The target is an HPr-rel-A system PqqD family protein from Pseudomonadota: MHRYRAAPAATLRIEPLDSLTLIYHRTSGITHVVDSPVPELIAALDNQTLTLDEALAALAAAHDLIDPDRAALAARLGELTQAGLVEQV

The starting antibody Fv, numbered sequentially along each chain, is: VH: QVQLVQSGAEVKKPGASVKVSCKASGYTFTRYFLNWVRQAPRQGLEWMGMIALYGDFIRYAQKFKDRVTMTRDTSTSTVYMELSSLRSEDTAVYYCARLNIRRGGYNFDYWGQGTLVTVSS VL: DIVMTQTPLSLSVTPGQPASISCRSSESLVNILGNTLLYWYLHKPGQPPQLLIYLASNRASGVPDRFSGSGSGTDFTLKISRVEAEDVGVYYCMQNYNLRATFGGGTKVEIK

Computed backbone of the complex, before any changes:
Amino acid sequence: MHRYRAAPAATLRIEPLDSLTLIYHRTSGITHVVDSPVPELIAALDNQTLTLDEALAALAAAHDLIDPDRAALAARLGELTQAGLVEQV
Amino acid sequence: QVQLVQSGAEVKKPGASVKVSCKASGYTFTRYFLNWVRQAPRQGLEWMGMIALYGDFIRYAQKFKDRVTMTRDTSTSTVYMELSSLRSEDTAVYYCARLNIRRGGYNFDYWGQGTLVTVSS
Amino acid sequence: DIVMTQTPLSLSVTPGQPASISCRSSESLVNILGNTLLYWYLHKPGQPPQLLIYLASNRASGVPDRFSGSGSGTDFTLKISRVEAEDVGVYYCMQNYNLRATFGGGTKVEIK
Repeated sequence: MHRYRAAPAATLRIEPLDSLTLIYHRTSGITHVVDSPVPELIAALDNQTLTLDEALAALAAAHDLIDPDRAALAARLGELTQAGLVEQV
Repeated sequence: QVQLVQSGAEVKKPGASVKVSCKASGYTFTRYFLNWVRQAPRQGLEWMGMIALYGDFIRYAQKFKDRVTMTRDTSTSTVYMELSSLRSEDTAVYYCARLNIRRGGYNFDYWGQGTLVTVSS
Repeated sequence: DIVMTQTPLSLSVTPGQPASISCRSSESLVNILGNTLLYWYLHKPGQPPQLLIYLASNRASGVPDRFSGSGSGTDFTLKISRVEAEDVGVYYCMQNYNLRATFGGGTKVEIK
């Protein structure tokens, strides 16, 4: 079972901008523009490792999601990992 | 309104087990975590663990990991905490508490009334 | 586990006088979004714990404005500007940074 964690806090600069969030990844020099639930997901993965199902449970609690979509979250974690904002442990 | 109602007081002998229930109402049960916190006489508050009510996410405090089991029954909106191999030091009031993680908070916003467990010979 | 160290162990306070309680964590409690995951609870005998302060400095609903929280990183303070009889109890700081909550040892506040 794969586990995930956020990239080290020192490598990210996170700034809210109205309904969106800017995440500057210092290592790549890329600024990402994201919306909910990405900031909440990264916060749940901060300084801890979670499986896909643990992350889904945390997001469901944070967002009052009606039908949590496991496949969509798996795809999003893959994208964040490729971008270097999340690390697969 | 959110309510957490716990099972009644218990008296146990050393070596036995106890199972305390926490029935939730007034919110969508499966979208929250419930935590267990205890307080022994003249001692501080002590976190024992938590259980997600959606998916497979359970964490136990290191001190209790070999003796505590937390389970849930979504059909009755109830969480259970079972503590085995009881000792006199396990005499305490046991609380369930709901974790609020909205708006980046991670506080316990609603608590059960507490369940006194007395371990004596 | 993150260790929470609370001082003093107890306070005996004349009614109407201020009280100050310190809490130190073994690790920073500031998360990746900039939130400080530090909480203060009051525990009165025969009642469940009551949330006073969340995210280090925000008063919970219904908590009088004589309670204030401050601090950053690893050092935190709860202040009661004028202690009243109803404030008697044991105060706890709590962190819940990575869903593994730990409490300080508690500070007993008494009226003298």

All structures and binding effects here are computed estimates that only experiment could confirm.

The first variant changes heavy-chain isoleucine 101 to leucine in CDR-H3. The isoleucine rests against Ala58, Ala61 and Ala62 on a target helix. Relative to the start, the predicted outcome is a gain, and the mutation is kept. Leucine touches only Ala61 and Ala62, so the benefit may come from an easier fit when the side-chain branch moves away from the backbone.

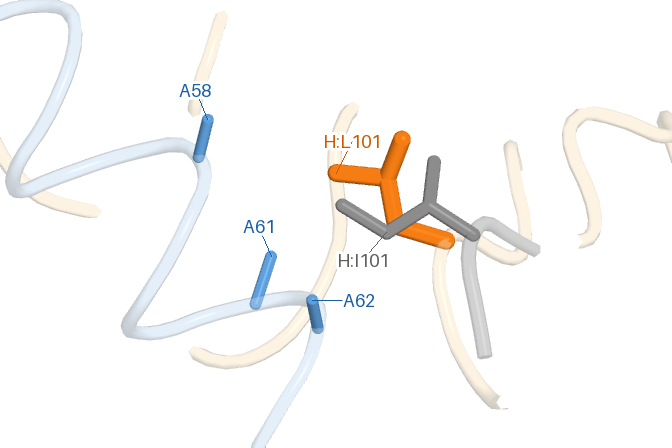
Heavy-chain isoleucine 101 to leucine, with the old side chain gray, the new one orange, and target Ala58, Ala61 and Ala62 blue. The close-ups each come from a single predicted structure, whose polar contacts are dashed; the text follows the consensus of the predictions, so the two can differ.

Heavy-chain leucine 101 to lysine replaces the residue now touching target Ala61 and Ala62. This is expected to lower affinity sharply, so leucine stays. No reliable binding pose emerges; the alanine methyl groups probably offer nothing to compensate for burying a charge.

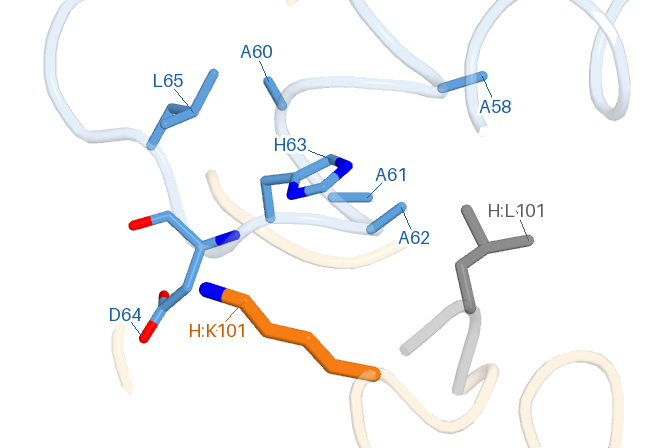
Heavy-chain leucine 101 to lysine, overlaid on the earlier pose near target Ala61, Ala62 and Asp64.

Light-chain asparagine 98 to glycine removes a CDR-L3 side chain that lies against target Gln48. With glycine in place, modelled binding is stronger than for the best design so far, and the mutation is carried forward. Glycine only grazes target Asp46, Asn47 and Gln48, but its neighbours engage: light-chain Tyr97 adds packing against Asp46 and a backbone hydrogen bond to Asn47, and light-chain Leu99 meets Gln48. Light-chain Leu33 loses target Pro39. Glycine's backbone freedom may let the loop settle more closely.

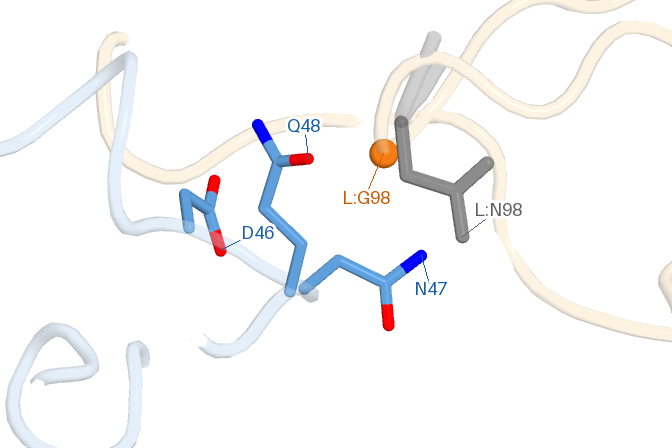
Light-chain asparagine 98 to glycine, beside target Asp46, Asn47 and Gln48.

In CDR-L1, light-chain leucine 33 to tryptophan alters a contact with target Ile14 and Ala43. With this mutation, the antibody is predicted to bind far worse, and leucine is retained. The variant cannot be placed with confidence, perhaps because the indole ring is too bulky for the site.

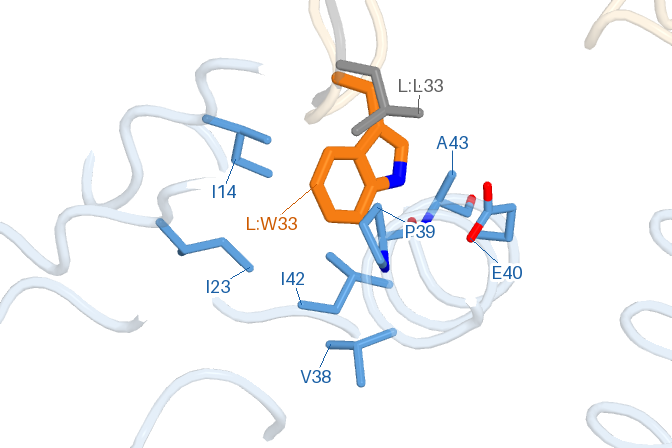
Light-chain leucine 33 to tryptophan, overlaid on the earlier pose near target Ile14, Pro39 and Ala43.

Heavy-chain phenylalanine 57 to threonine replaces a CDR-H2 ring lying across target Leu50, Glu54 and Ala57. The variant loses much of its computed affinity and is set aside. Its pose is uncertain, but a small polar side chain is unlikely to cover the same surface.

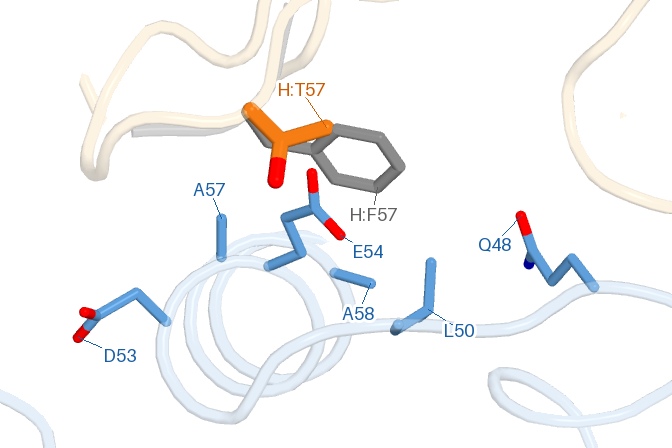
Heavy-chain phenylalanine 57 to threonine, overlaid on the earlier pose near target Leu50, Glu54 and Ala57.

Next door, heavy-chain isoleucine 58 to threonine changes a residue with no persistent target contact. In silico, affinity improves over the best design so far, and the mutation is adopted. Threonine makes no lasting contact either, and heavy-chain Arg31 stops packing against target Asp64. The contacts do not explain the gain.

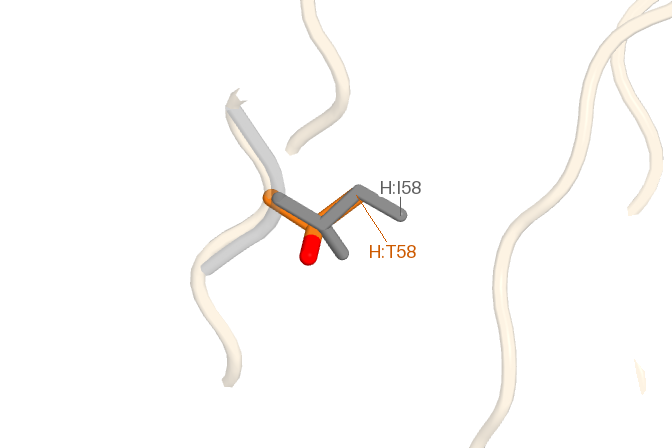
Heavy-chain isoleucine 58 to threonine, with no target residue near enough to draw.

Light-chain leucine 99 to aspartate changes a CDR-L3 residue that leans on target Gln48. Against the best design so far, the predicted result is a large loss, so leucine remains. Aspartate still touches Gln48, which suggests a chemical penalty, possibly the cost of stripping water from a carboxylate.

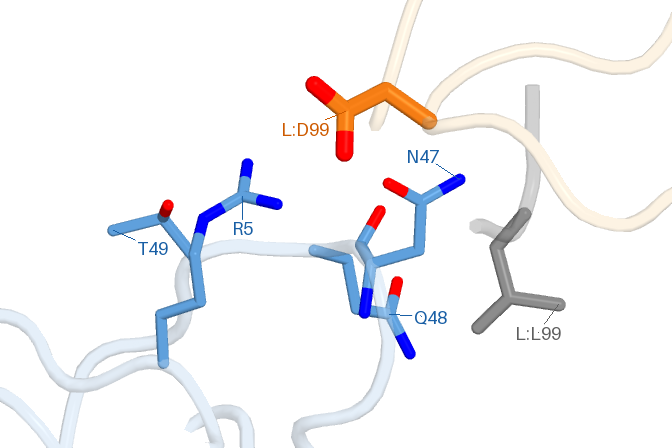
Light-chain leucine 99 to aspartate near target Asn47, Gln48 and Thr49, with the earlier binder overlaid on the new pose.

Light-chain tyrosine 97 to phenylalanine removes a hydroxyl from CDR-L3. The tyrosine lies against target Asp46 and Asn47, with a hydrogen bond to the former and a backbone hydrogen bond to the latter. The mutation is expected to reduce affinity greatly and is dropped. The ring still touches both residues, but both bonds vanish, which is the likely cause. Elsewhere, target Ala57 trades heavy-chain Phe57 for heavy-chain Tyr54, light-chain Leu33 regains target Pro39, and heavy-chain Arg102 loses its packing against target Asp64.

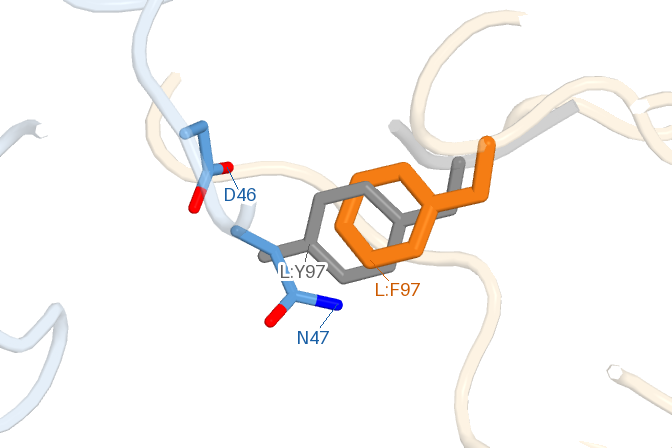
Light-chain tyrosine 97 to phenylalanine, beside target Asp46 and Asn47.

Light-chain isoleucine 32 to leucine reshapes a CDR-L1 residue that sits among target Ala9, Leu12, Ile14, Ile42 and Asp46, with a backbone hydrogen bond to Asp46. With leucine in place, modelled binding is far weaker, so isoleucine stays. Leucine keeps the bond but touches only Ala9 and Asp46, suggesting that this hydrophobic pocket selects for shape. Light-chain Tyr97 also loses its backbone bond to target Asn47, while target Ala57 again shifts from heavy-chain Phe57 to Tyr54 and light-chain Leu33 reaches target Pro39.

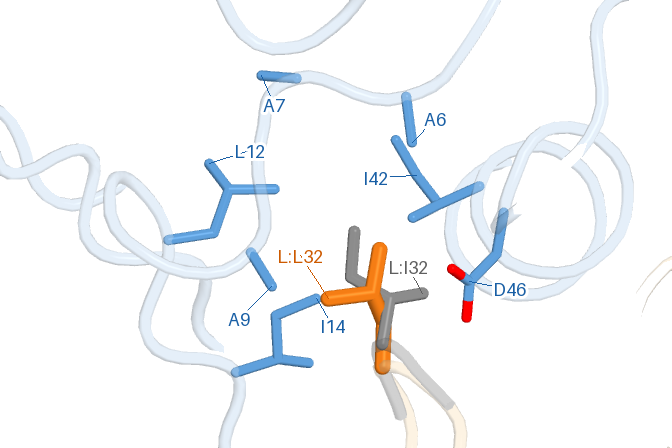
Light-chain isoleucine 32 to leucine, among target Ala9, Leu12, Ile14, Ile42 and Asp46.

Heavy-chain arginine 102 to proline replaces a CDR-H3 residue that contacts target Ala62 and Asp64, forming a salt bridge with the latter. If this mutation is made, the antibody is predicted to bind much worse, and it is not kept. No dependable pose is found. Proline cannot form the salt bridge and may also distort the loop.

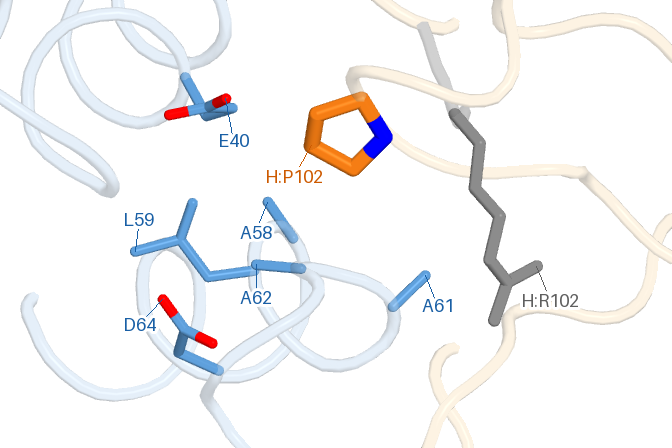
Heavy-chain arginine 102 to proline, near target Ala61, Ala62 and Asp64.

Light-chain tyrosine 97 to leucine puts an aliphatic group where tyrosine touches and hydrogen-bonds to target Asp46 and Asn47. The variant loses predicted affinity, and tyrosine is retained. Leucine touches only Asn47 and makes neither bond, again pointing to the value of those bonds. The contacts leave unclear why it costs less than phenylalanine.

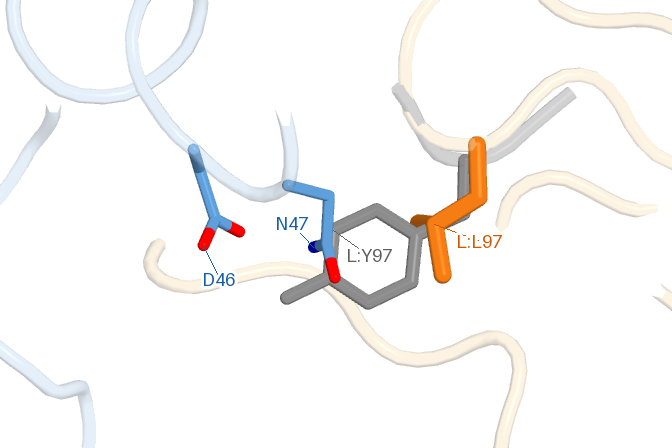
Light-chain tyrosine 97 to leucine, beside target Asp46 and Asn47.

Heavy-chain arginine 102 to asparagine substitutes a neutral amide for the side chain that meets target Ala62 and pairs with Asp64. Computed affinity declines relative to the best design so far, which keeps its arginine. Asparagine touches target His63 instead. The missing salt bridge probably accounts for the loss, which may be milder than with proline because the backbone stays flexible.

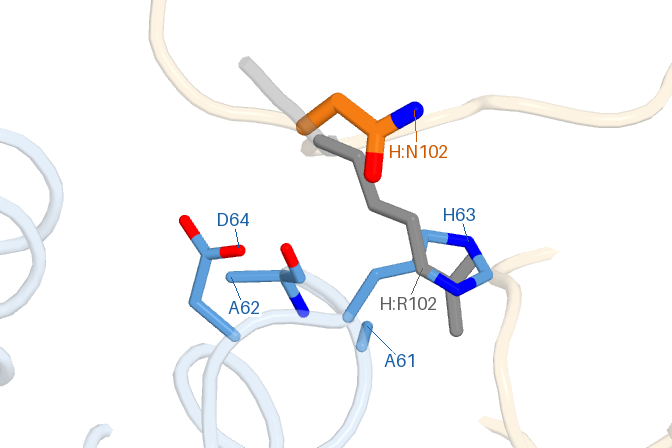
Heavy-chain arginine 102 to asparagine, near target Ala62, His63 and Asp64.

Heavy-chain leucine 101 to valine shortens the side chain facing target Ala61 and Ala62. The predicted outcome is a large loss against the best design so far, and leucine stays. The binding geometry is unresolved. Valine branches near the backbone like isoleucine but has less reach, so it may fall short of the helix.

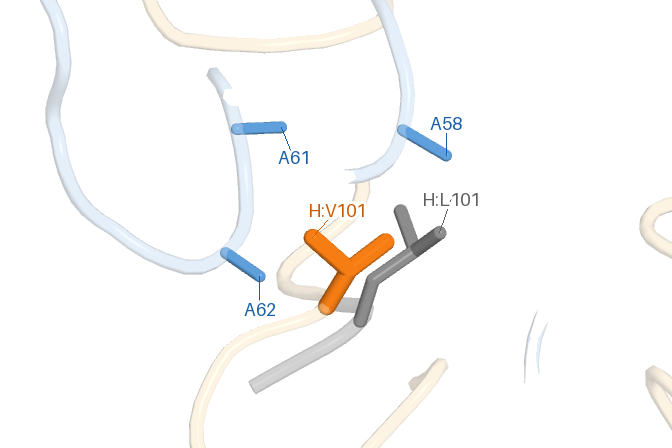
Heavy-chain leucine 101 to valine, near target Ala58, Ala61 and Ala62.

Heavy-chain phenylalanine 57 to arginine brings a positive charge to the position contacting target Leu50, Glu54 and Ala57. It is expected to lower affinity steeply and is discarded. No trustworthy pose results, despite the nearby glutamate. Together with the threonine variant, this suggests that the patch needs a broad nonpolar face.

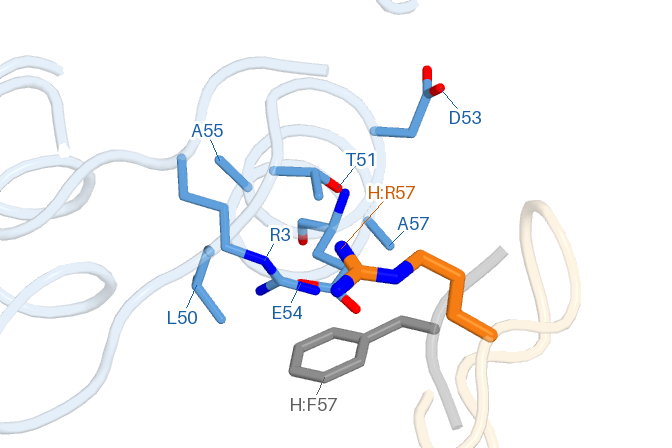
Heavy-chain phenylalanine 57 to arginine, overlaid on the earlier pose near target Leu50, Asp53, Glu54 and Ala57.

Light-chain leucine 33 to isoleucine moves the branch in the side chain touching target Ile14 and Ala43. With isoleucine in place, modelled binding is weaker than for the best design so far, so leucine remains. Isoleucine keeps Ala43 but loses Ile14, while heavy-chain Arg31 resumes packing against target Asp64. As with tryptophan, a poorer match of shape seems the likely cause.

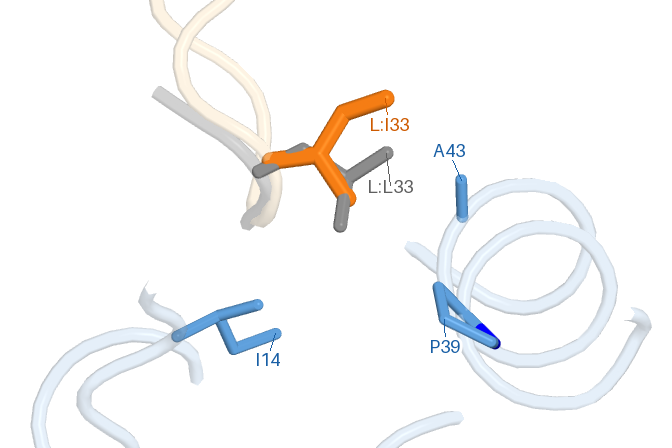
Light-chain leucine 33 to isoleucine, near target Ile14, Pro39 and Ala43.

The best design overall combines heavy-chain isoleucine 101 to leucine, light-chain asparagine 98 to glycine and heavy-chain isoleucine 58 to threonine. It has a confidently modelled interface and is predicted to bind far better than the start.

Its sequence is: VH: QVQLVQSGAEVKKPGASVKVSCKASGYTFTRYFLNWVRQAPRQGLEWMGMIALYGDFTRYAQKFKDRVTMTRDTSTSTVYMELSSLRSEDTAVYYCARLNLRRGGYNFDYWGQGTLVTVSS VL: DIVMTQTPLSLSVTPGQPASISCRSSESLVNILGNTLLYWYLHKPGQPPQLLIYLASNRASGVPDRFSGSGSGTDFTLKISRVEAEDVGVYYCMQNYGLRATFGGGTKVEIK

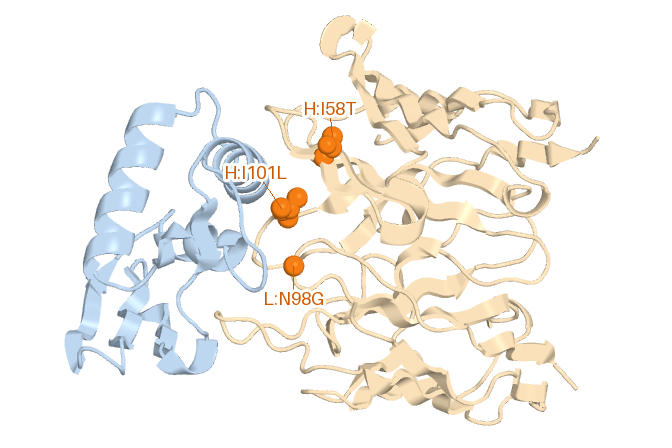
The whole final complex, with the target pale blue, the binder pale orange and side chains that differ from the start as orange spheres.

Against this target, the predictions favor closely fitted nonpolar side chains flanked by specific polar contacts. The target's alanine-rich helix takes an aromatic ring at heavy-chain 57 and leucine at heavy-chain 101, alongside heavy-chain Phe33 and Tyr54, which are not varied here. The patch around target Ile14 prefers isoleucine at light-chain 32 and leucine at light-chain 33.

In the target's loops, Asp64 favors a salt bridge from heavy-chain Arg102, and Asp46 a hydrogen bond from light-chain Tyr97. Target Gln48 meets nonpolar light-chain Leu99 and hydrogen-bonds with heavy-chain Arg59. Glycine at light-chain 98 and threonine at heavy-chain 58 are favored despite little or no direct contact.

The predictions argue against placing charges at the nonpolar contacts, shrinking heavy-chain 57 or 101, enlarging light-chain 33, and removing the partners of either target aspartate. Even leucine and isoleucine should not be treated as interchangeable on this surface.